Researcher: The target is the ribosomal silencing factor RsfS from Eubacteriales: MTANELVKNTVKILDSKKAEELVAIRVKDLTILAEYFIIANGTSNTQVKMLADEVEYQLGEMGIKPHKVEGYQSGNWIVLDYIDVVVHIFLTETREFYSLERLWADGDVLNTETILGEN

The starting minibinder is: SRRIRRLMRRLEELLEELEEIIEEDESEDDRIFRRFIREIVEKVAESGNEEDARRLVRFLQGVVEELRRRRRR

The two are predicted to dock like this:
Amino acid sequence: MTANELVKNTVKILDSKKAEELVAIRVKDLTILAEYFIIANGTSNTQVKMLADEVEYQLGEMGIKPHKVEGYQSGNWIVLDYIDVVVHIFLTETREFYSLERLWADGDVLNTETILGEN
Amino acid sequence: SRRIRRLMRRLEELLEELEEIIEEDESEDDRIFRRFIREIVEKVAESGNEEDARRLVRFLQGVVEELRRRRRR
Repeated sequence: MTANELVKNTVKILDSKKAEELVAIRVKDLTILAEYFIIANGTSNTQVKMLADEVEYQLGEMGIKPHKVEGYQSGNWIVLDYIDVVVHIFLTETREFYSLERLWADGDVLNTETILGEN
Repeated sequence: SRRIRRLMRRLEELLEELEEIIEEDESEDDRIFRRFIREIVEKVAESGNEEDARRLVRFLQGVVEELRRRRRR
């Protein structure tokens, strides 16, 4: 599965589970960690964990396993590291505090509405 | 180049300030953030991209200032 295909599948999973403020960013010039970031919120620690569980489960059904998972215990900020794609699932206030996406504010933000309209 | 070396020195200074503010056992989130930022700093050093380094310096300056404000209050 290509990184772009992984992004599209992950966006669809997170949207289907009502993740909030869902964005996908192609990280140029700072791609040293990944090619894409996917960032989304849950409104509670329970929802954050559920979102992470669902992504891991559905991608796992497609044969895709994360390289690394961080932050699951607290559920404030869970990182699912798929190497070329890194998924960040935040409790809303945690996302607002760190504001990580501002590093790429003028970067390549993918149109998630277009992704969700595709088969 | 000389510009990227200056920027990388500034980044290391900001990382040191971050470590002074973030105690070892404060929160999992702060630990994840610190590790994430250090990984980015290392990769920028490898790439030598000055624009990315400048962007990272501006971002970290803001974060360190915000963390100091919250720690003092």

How does it sit?

Modeller: Its second helix lies against target residues including Glu70, Trp77, Tyr98 and Leu100, while its third meets Leu30, Phe97 and Leu103. All structures and binding effects here come from computation, not measurement.

Researcher: That design is our reference until another scores above it. Binder Glu66 only grazes target Phe97. What does Glu66Tyr do?

Modeller: It is predicted to destabilize the complex. No reliable pose emerges, so contacts cannot explain why.

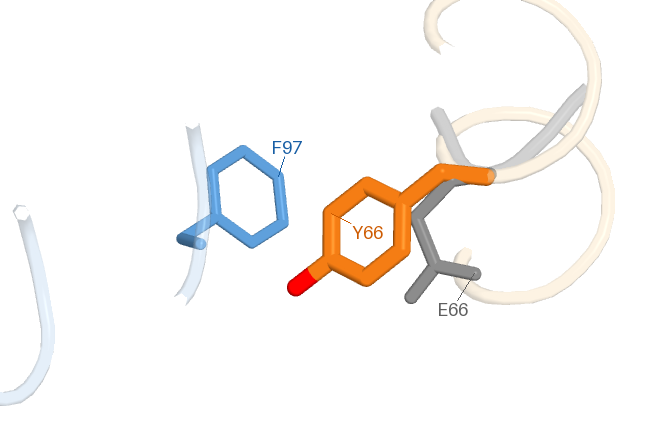
Glu66Tyr is overlaid on the earlier pose beside target Phe97, with the old side chain gray, the new orange and target residues blue. Dashes in these pictures mark polar contacts in a single prediction; the description keeps to bonds found in a majority of the models.

Researcher: And Phe33Leu with Ile40Val? Binder Phe33 rests against target Trp77, Tyr98 and Leu100, and binder Ile40 against target Leu33.

Modeller: This design is a poorer predicted binder, with an uncertain pose. Both side chains shrink, which may loosen hydrophobic packing, but neither can be singled out.

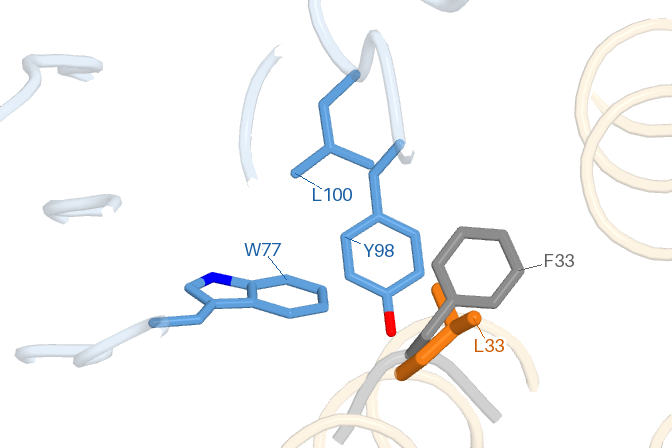
Phe33Leu is shown with target Trp77, Tyr98 and Leu100.

Researcher: What about Arg35Leu with Glu66Lys? Binder Arg35 forms a salt bridge with target Glu70 but lies near the target's positive Lys68; binder Glu66 skims target Phe97.

Modeller: The pair is predicted to stabilize the complex greatly, giving a new reference. Binder Leu35 has no stable contact. Binder Lys66 leans on target Phe97 and hydrogen-bonds to the backbone of target Glu96 and Phe97, despite the target's positive Arg102 nearby. Binder Arg31 takes over the salt bridge, and binder Phe59 reaches target Ser99. The new hydrogen bonds and relief of repulsion at position 35 may both contribute.

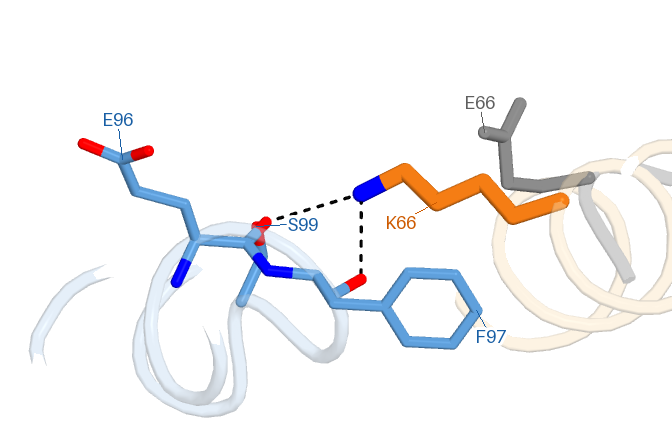
Glu66Lys is shown with target Glu96, Phe97 and Ser99.

Researcher: From there, what of Ile40Met with Leu56Phe? Binder Ile40 now brushes target Leu30, Leu103 and Trp104, and binder Leu56 just reaches target Leu103.

Modeller: Together they are computed to be strongly unfavorable. The methionine settles against target Leu30 and the phenylalanine against target Leu103. Added contact does not explain the loss, though crowding might.

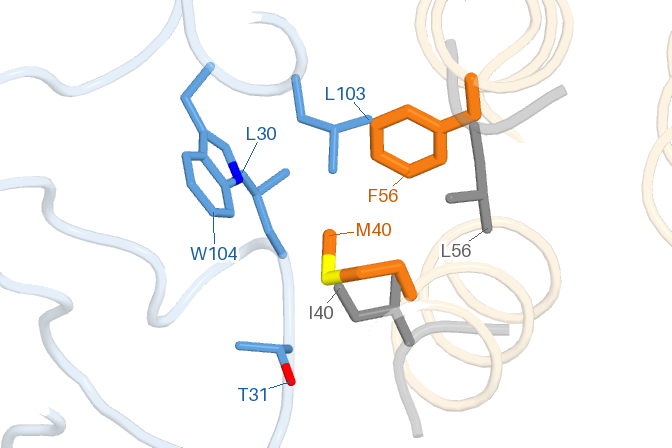
Ile40Met and Leu56Phe appear with target Leu30, Thr31, Leu103 and Trp104.

Researcher: Binder Arg55 touches target Leu103 and hydrogen-bonds to its backbone. How does Arg55Tyr fare?

Modeller: It scores far below the reference. Tyrosine keeps the contact without the hydrogen bond, while binder Asp52 leaves target Leu30 and binder Phe59 leaves target Leu100. Arginine's long, polar side chain may help seat this helix.

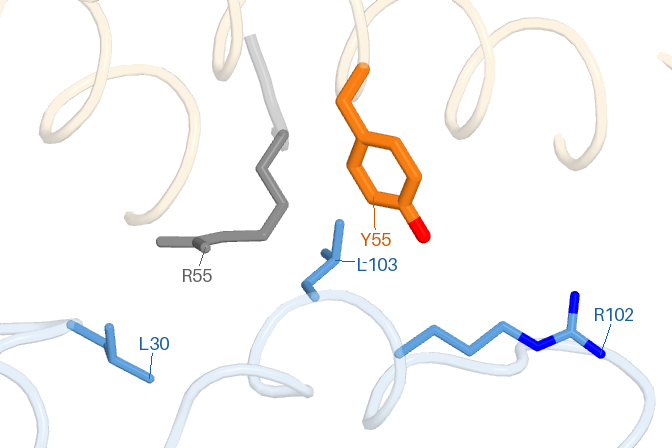
Arg55Tyr is shown with target Leu30, Arg102 and Leu103.

Researcher: And Glu28Trp? Binder Glu28 lies against target Gly71 and hydrogen-bonds to target Ser74.

Modeller: That is predicted to be severely damaging. Tryptophan covers target Glu70 and Gly71, but the hydrogen bond and binder Arg31's salt bridge disappear. The ring may be too bulky for this polar edge.

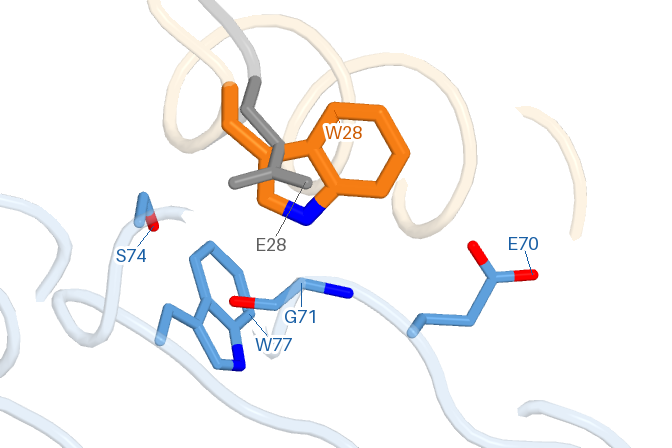
Glu28Trp appears with target Glu70, Gly71, Ser74 and Trp77.

Researcher: Binder Asp52 contacts target Leu30. What happens with Asp52Phe?

Modeller: The design is a better predicted binder and becomes the reference. The ring meets target Leu30, Leu103 and Trp104. This hydrophobic patch, close to the target's acidic Asp29, probably suits a nonpolar side chain better than a negative one.

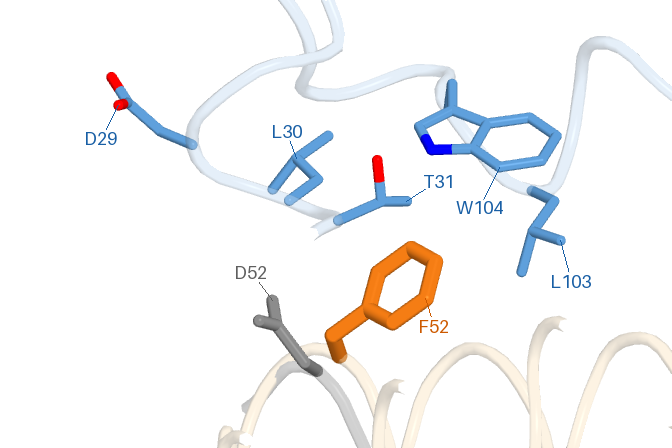
Asp52Phe is shown with target Asp29, Leu30, Thr31, Leu103 and Trp104.

Researcher: What about Ile32Val, where the isoleucine rests on target Trp77?

Modeller: It is computed to be unfavorable. Valine touches target Glu70 and Trp77, but binder Asp30 loses its backbone hydrogen bond to target Tyr98, and binder Phe52 leaves target Leu30. The shorter side chain may shift the binder's seating.

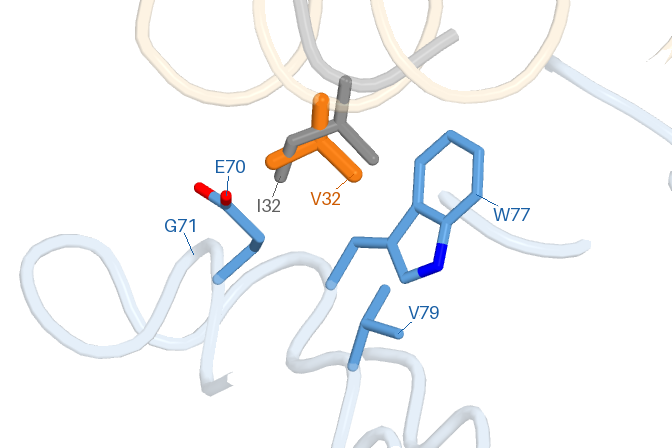
Ile32Val appears with target Glu70, Gly71, Trp77 and Val79.

Researcher: In this reference, binder Arg55 touches target Leu103 and Asp106, forming a salt bridge with the latter. What does Arg55Tyr do here?

Modeller: It is again predicted to destabilize the complex. Tyrosine makes no lasting target contact, suggesting that arginine's polar interactions matter in both settings.

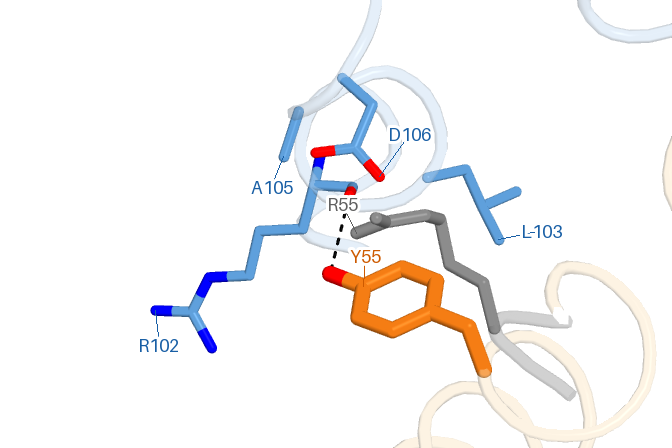
Arg55Tyr is shown with target Arg102, Leu103, Ala105 and Asp106.

Researcher: And Asp29Ser with Ile32Val? Binder Asp29 hydrogen-bonds to target Asn76 and touches target Tyr98; binder Ile32 meets target Trp77.

Modeller: The pair is predicted to be tolerated, scoring about level, so the reference stays. Serine retains only target Tyr98, valine touches target Glu70 and Trp77, and binder Glu28 gains a hydrogen bond to target Gln73's backbone. That gain may offset the losses.

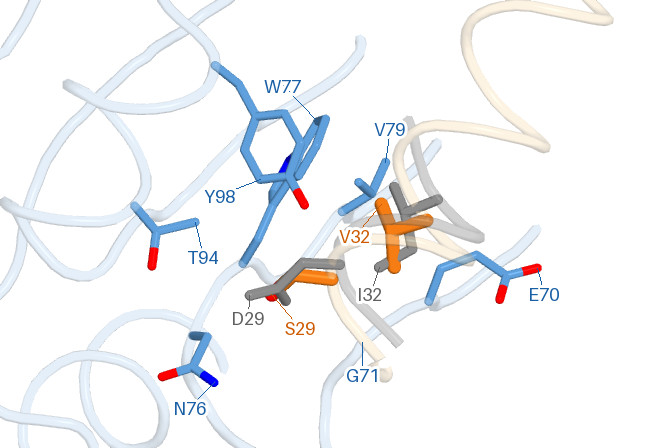
Asp29Ser and Ile32Val appear with target Glu70, Gly71, Asn76, Trp77 and Tyr98.

Researcher: Binder Phe36 sits against target Phe37, Leu100 and Trp104. How does Phe36Leu fare?

Modeller: It is predicted to be advantageous and is carried into the reference. Leucine keeps target Phe37 and Leu100 while giving up Trp104. The contacts alone do not explain the gain; perhaps a smaller hydrophobic group fits more comfortably.

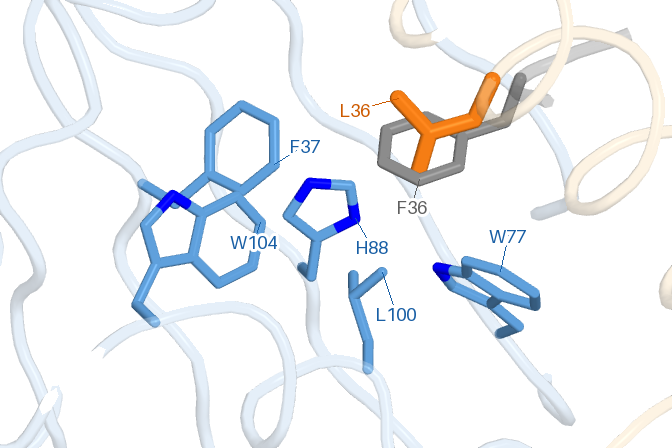
Phe36Leu is shown with target Phe37, Trp77, His88, Leu100 and Trp104.

Researcher: What of Phe59Asp with Leu67Phe? Binder Phe59 spans target Tyr98, Ser99, Leu100 and Leu103, and binder Leu67 touches target Phe97.

Modeller: This is a much poorer predicted binder. Aspartate forms a salt bridge with target Arg102 but keeps only Leu103 of the old partners, while binder Phe67 meets target Phe97 and Tyr98. Binder Phe52 and Leu56 both leave target Leu103. Putting a charge on a largely hydrophobic surface is a plausible cause, although the mutations are not separated.

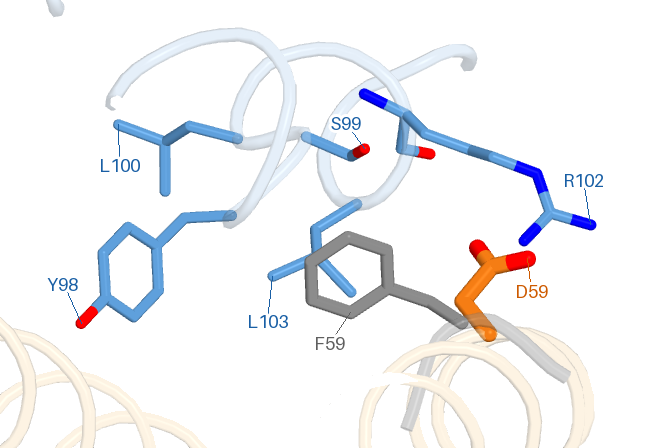
Phe59Asp appears with target Tyr98, Ser99, Leu100, Arg102 and Leu103.

Researcher: Binder Glu28 still touches target Gly71 and hydrogen-bonds to target Ser74. What about Glu28Met?

Modeller: It is computed to be roughly neutral, leaving the reference unchanged. Methionine only grazes target Gly71, and binder Arg31 loses its salt bridge. Those polar contacts therefore seem dispensable, which points to bulk as tryptophan's problem.

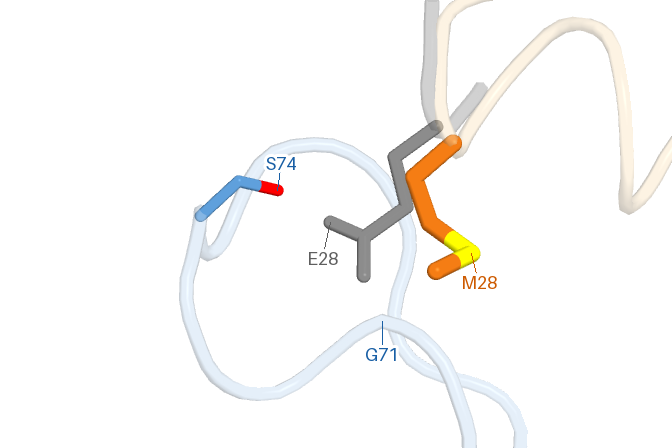
Glu28Met is shown with target Gly71 and Ser74.

Researcher: And Phe59Tyr, at the ring covering target Tyr98, Ser99, Leu100 and Leu103?

Modeller: It scores about level with the reference and is not kept. Tyrosine hydrogen-bonds to target Tyr98's backbone and still covers the others. The ring seems to do the work, with the hydroxyl's bond perhaps just repaying the cost of shedding water.

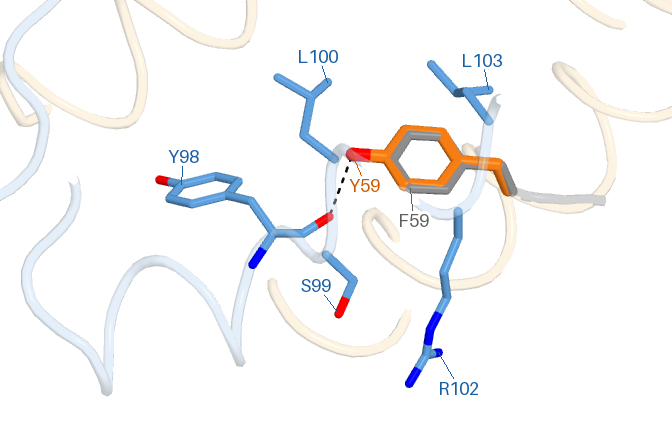
Phe59Tyr appears with target Tyr98, Ser99, Leu100, Arg102 and Leu103.

Researcher: What about Glu28Asp with Phe52Val? The glutamate meets target Gly71 and Ser74, and the phenylalanine target Leu30 and Leu103.

Modeller: They are predicted to be tolerated, without displacing the reference. Aspartate has no persistent contact, and valine just brushes target Asp29 and Leu30. New contacts may compensate, including binder Phe33 with target Leu100 and a hydrogen bond from binder Glu39 to target Ile32's backbone. At position 52, lacking a negative charge may matter more than having a ring.

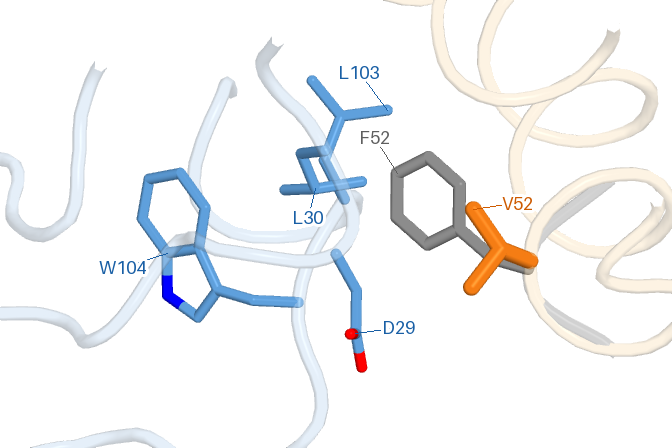
Phe52Val is shown with target Asp29, Leu30, Leu103 and Trp104.

Researcher: Binder Phe33 lies against target Trp77 and Tyr98 in the reference. What does Phe33Ile do?

Modeller: It scores below the reference. Isoleucine reaches both, but binder Asp30 loses its backbone hydrogen bond to target Tyr98, and binder Phe59 leaves target Tyr98 and Ser99. A branched side chain probably matches these aromatics less well than a flat ring.

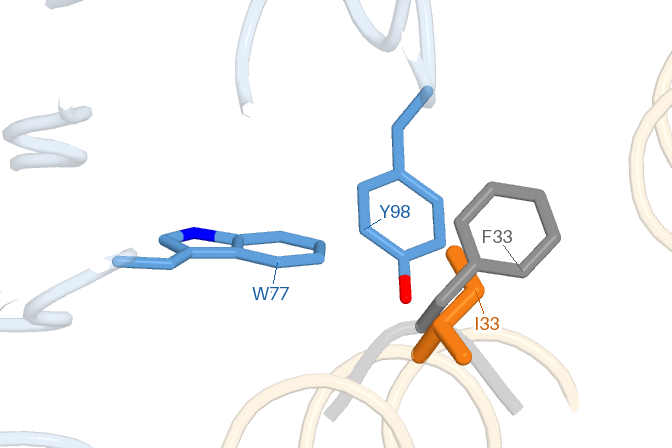
Phe33Ile appears with target Trp77 and Tyr98.

Researcher: And Phe33Gln, replacing the same ring against target Trp77 and Tyr98?

Modeller: It is predicted to destabilize the complex greatly. Glutamine touches both, and binder Lys66 gains a hydrogen bond to target Ser99, but binder Phe59 leaves target Tyr98. A polar amide is probably costly to bury among these rings.

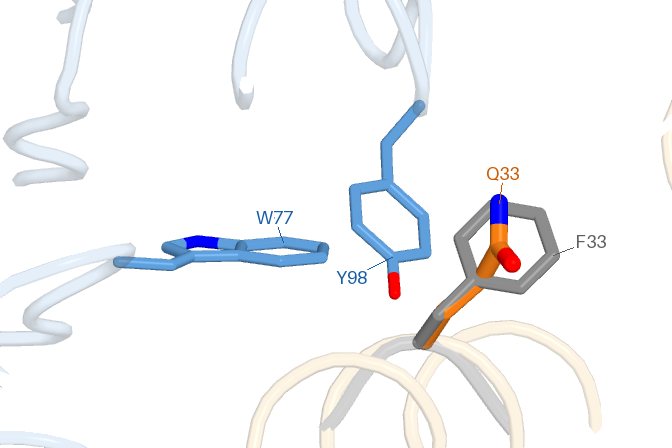
Phe33Gln is shown with target Trp77 and Tyr98.

Researcher: Which design comes out best overall?

Modeller: The one carrying Arg35Leu, Phe36Leu, Asp52Phe and Glu66Lys. It is a far better predicted binder than the start, with a confidently modelled interface. Its sequence is: SRRIRRLMRRLEELLEELEEIIEEDESEDDRIFRLLIREIVEKVAESGNEEFARRLVRFLQGVVEKLRRRRRR

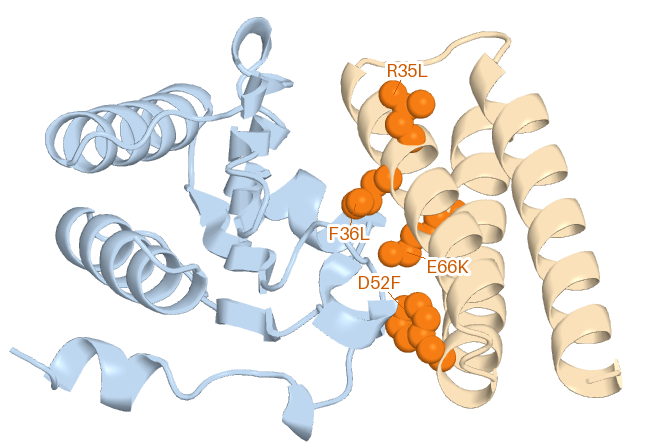
The final complex has the target pale blue, the binder pale orange and side chains that differ from the start as orange spheres.

Researcher: What does this target want from a binder?

Modeller: The predictions favor a hydrophobic center. That means binder Ile32 and an aromatic Phe33 against target Trp77, leucine at 36 against target Phe37 and Leu100, and phenylalanine or tyrosine at 59 over target Leu100 and Leu103, with a nonpolar residue at 52 beside target Leu30. Around it they favor long, positive side chains that reach the target's backbone: binder Arg55, and binder Lys66, whose benefit is seen only alongside Arg35Leu.

Binder position 28 accepts some variety, though not tryptophan. The predictions also disfavor glutamine or isoleucine at 33, tyrosine at 55 or 66, Ile40Met with Leu56Phe, and Phe59Asp with Leu67Phe.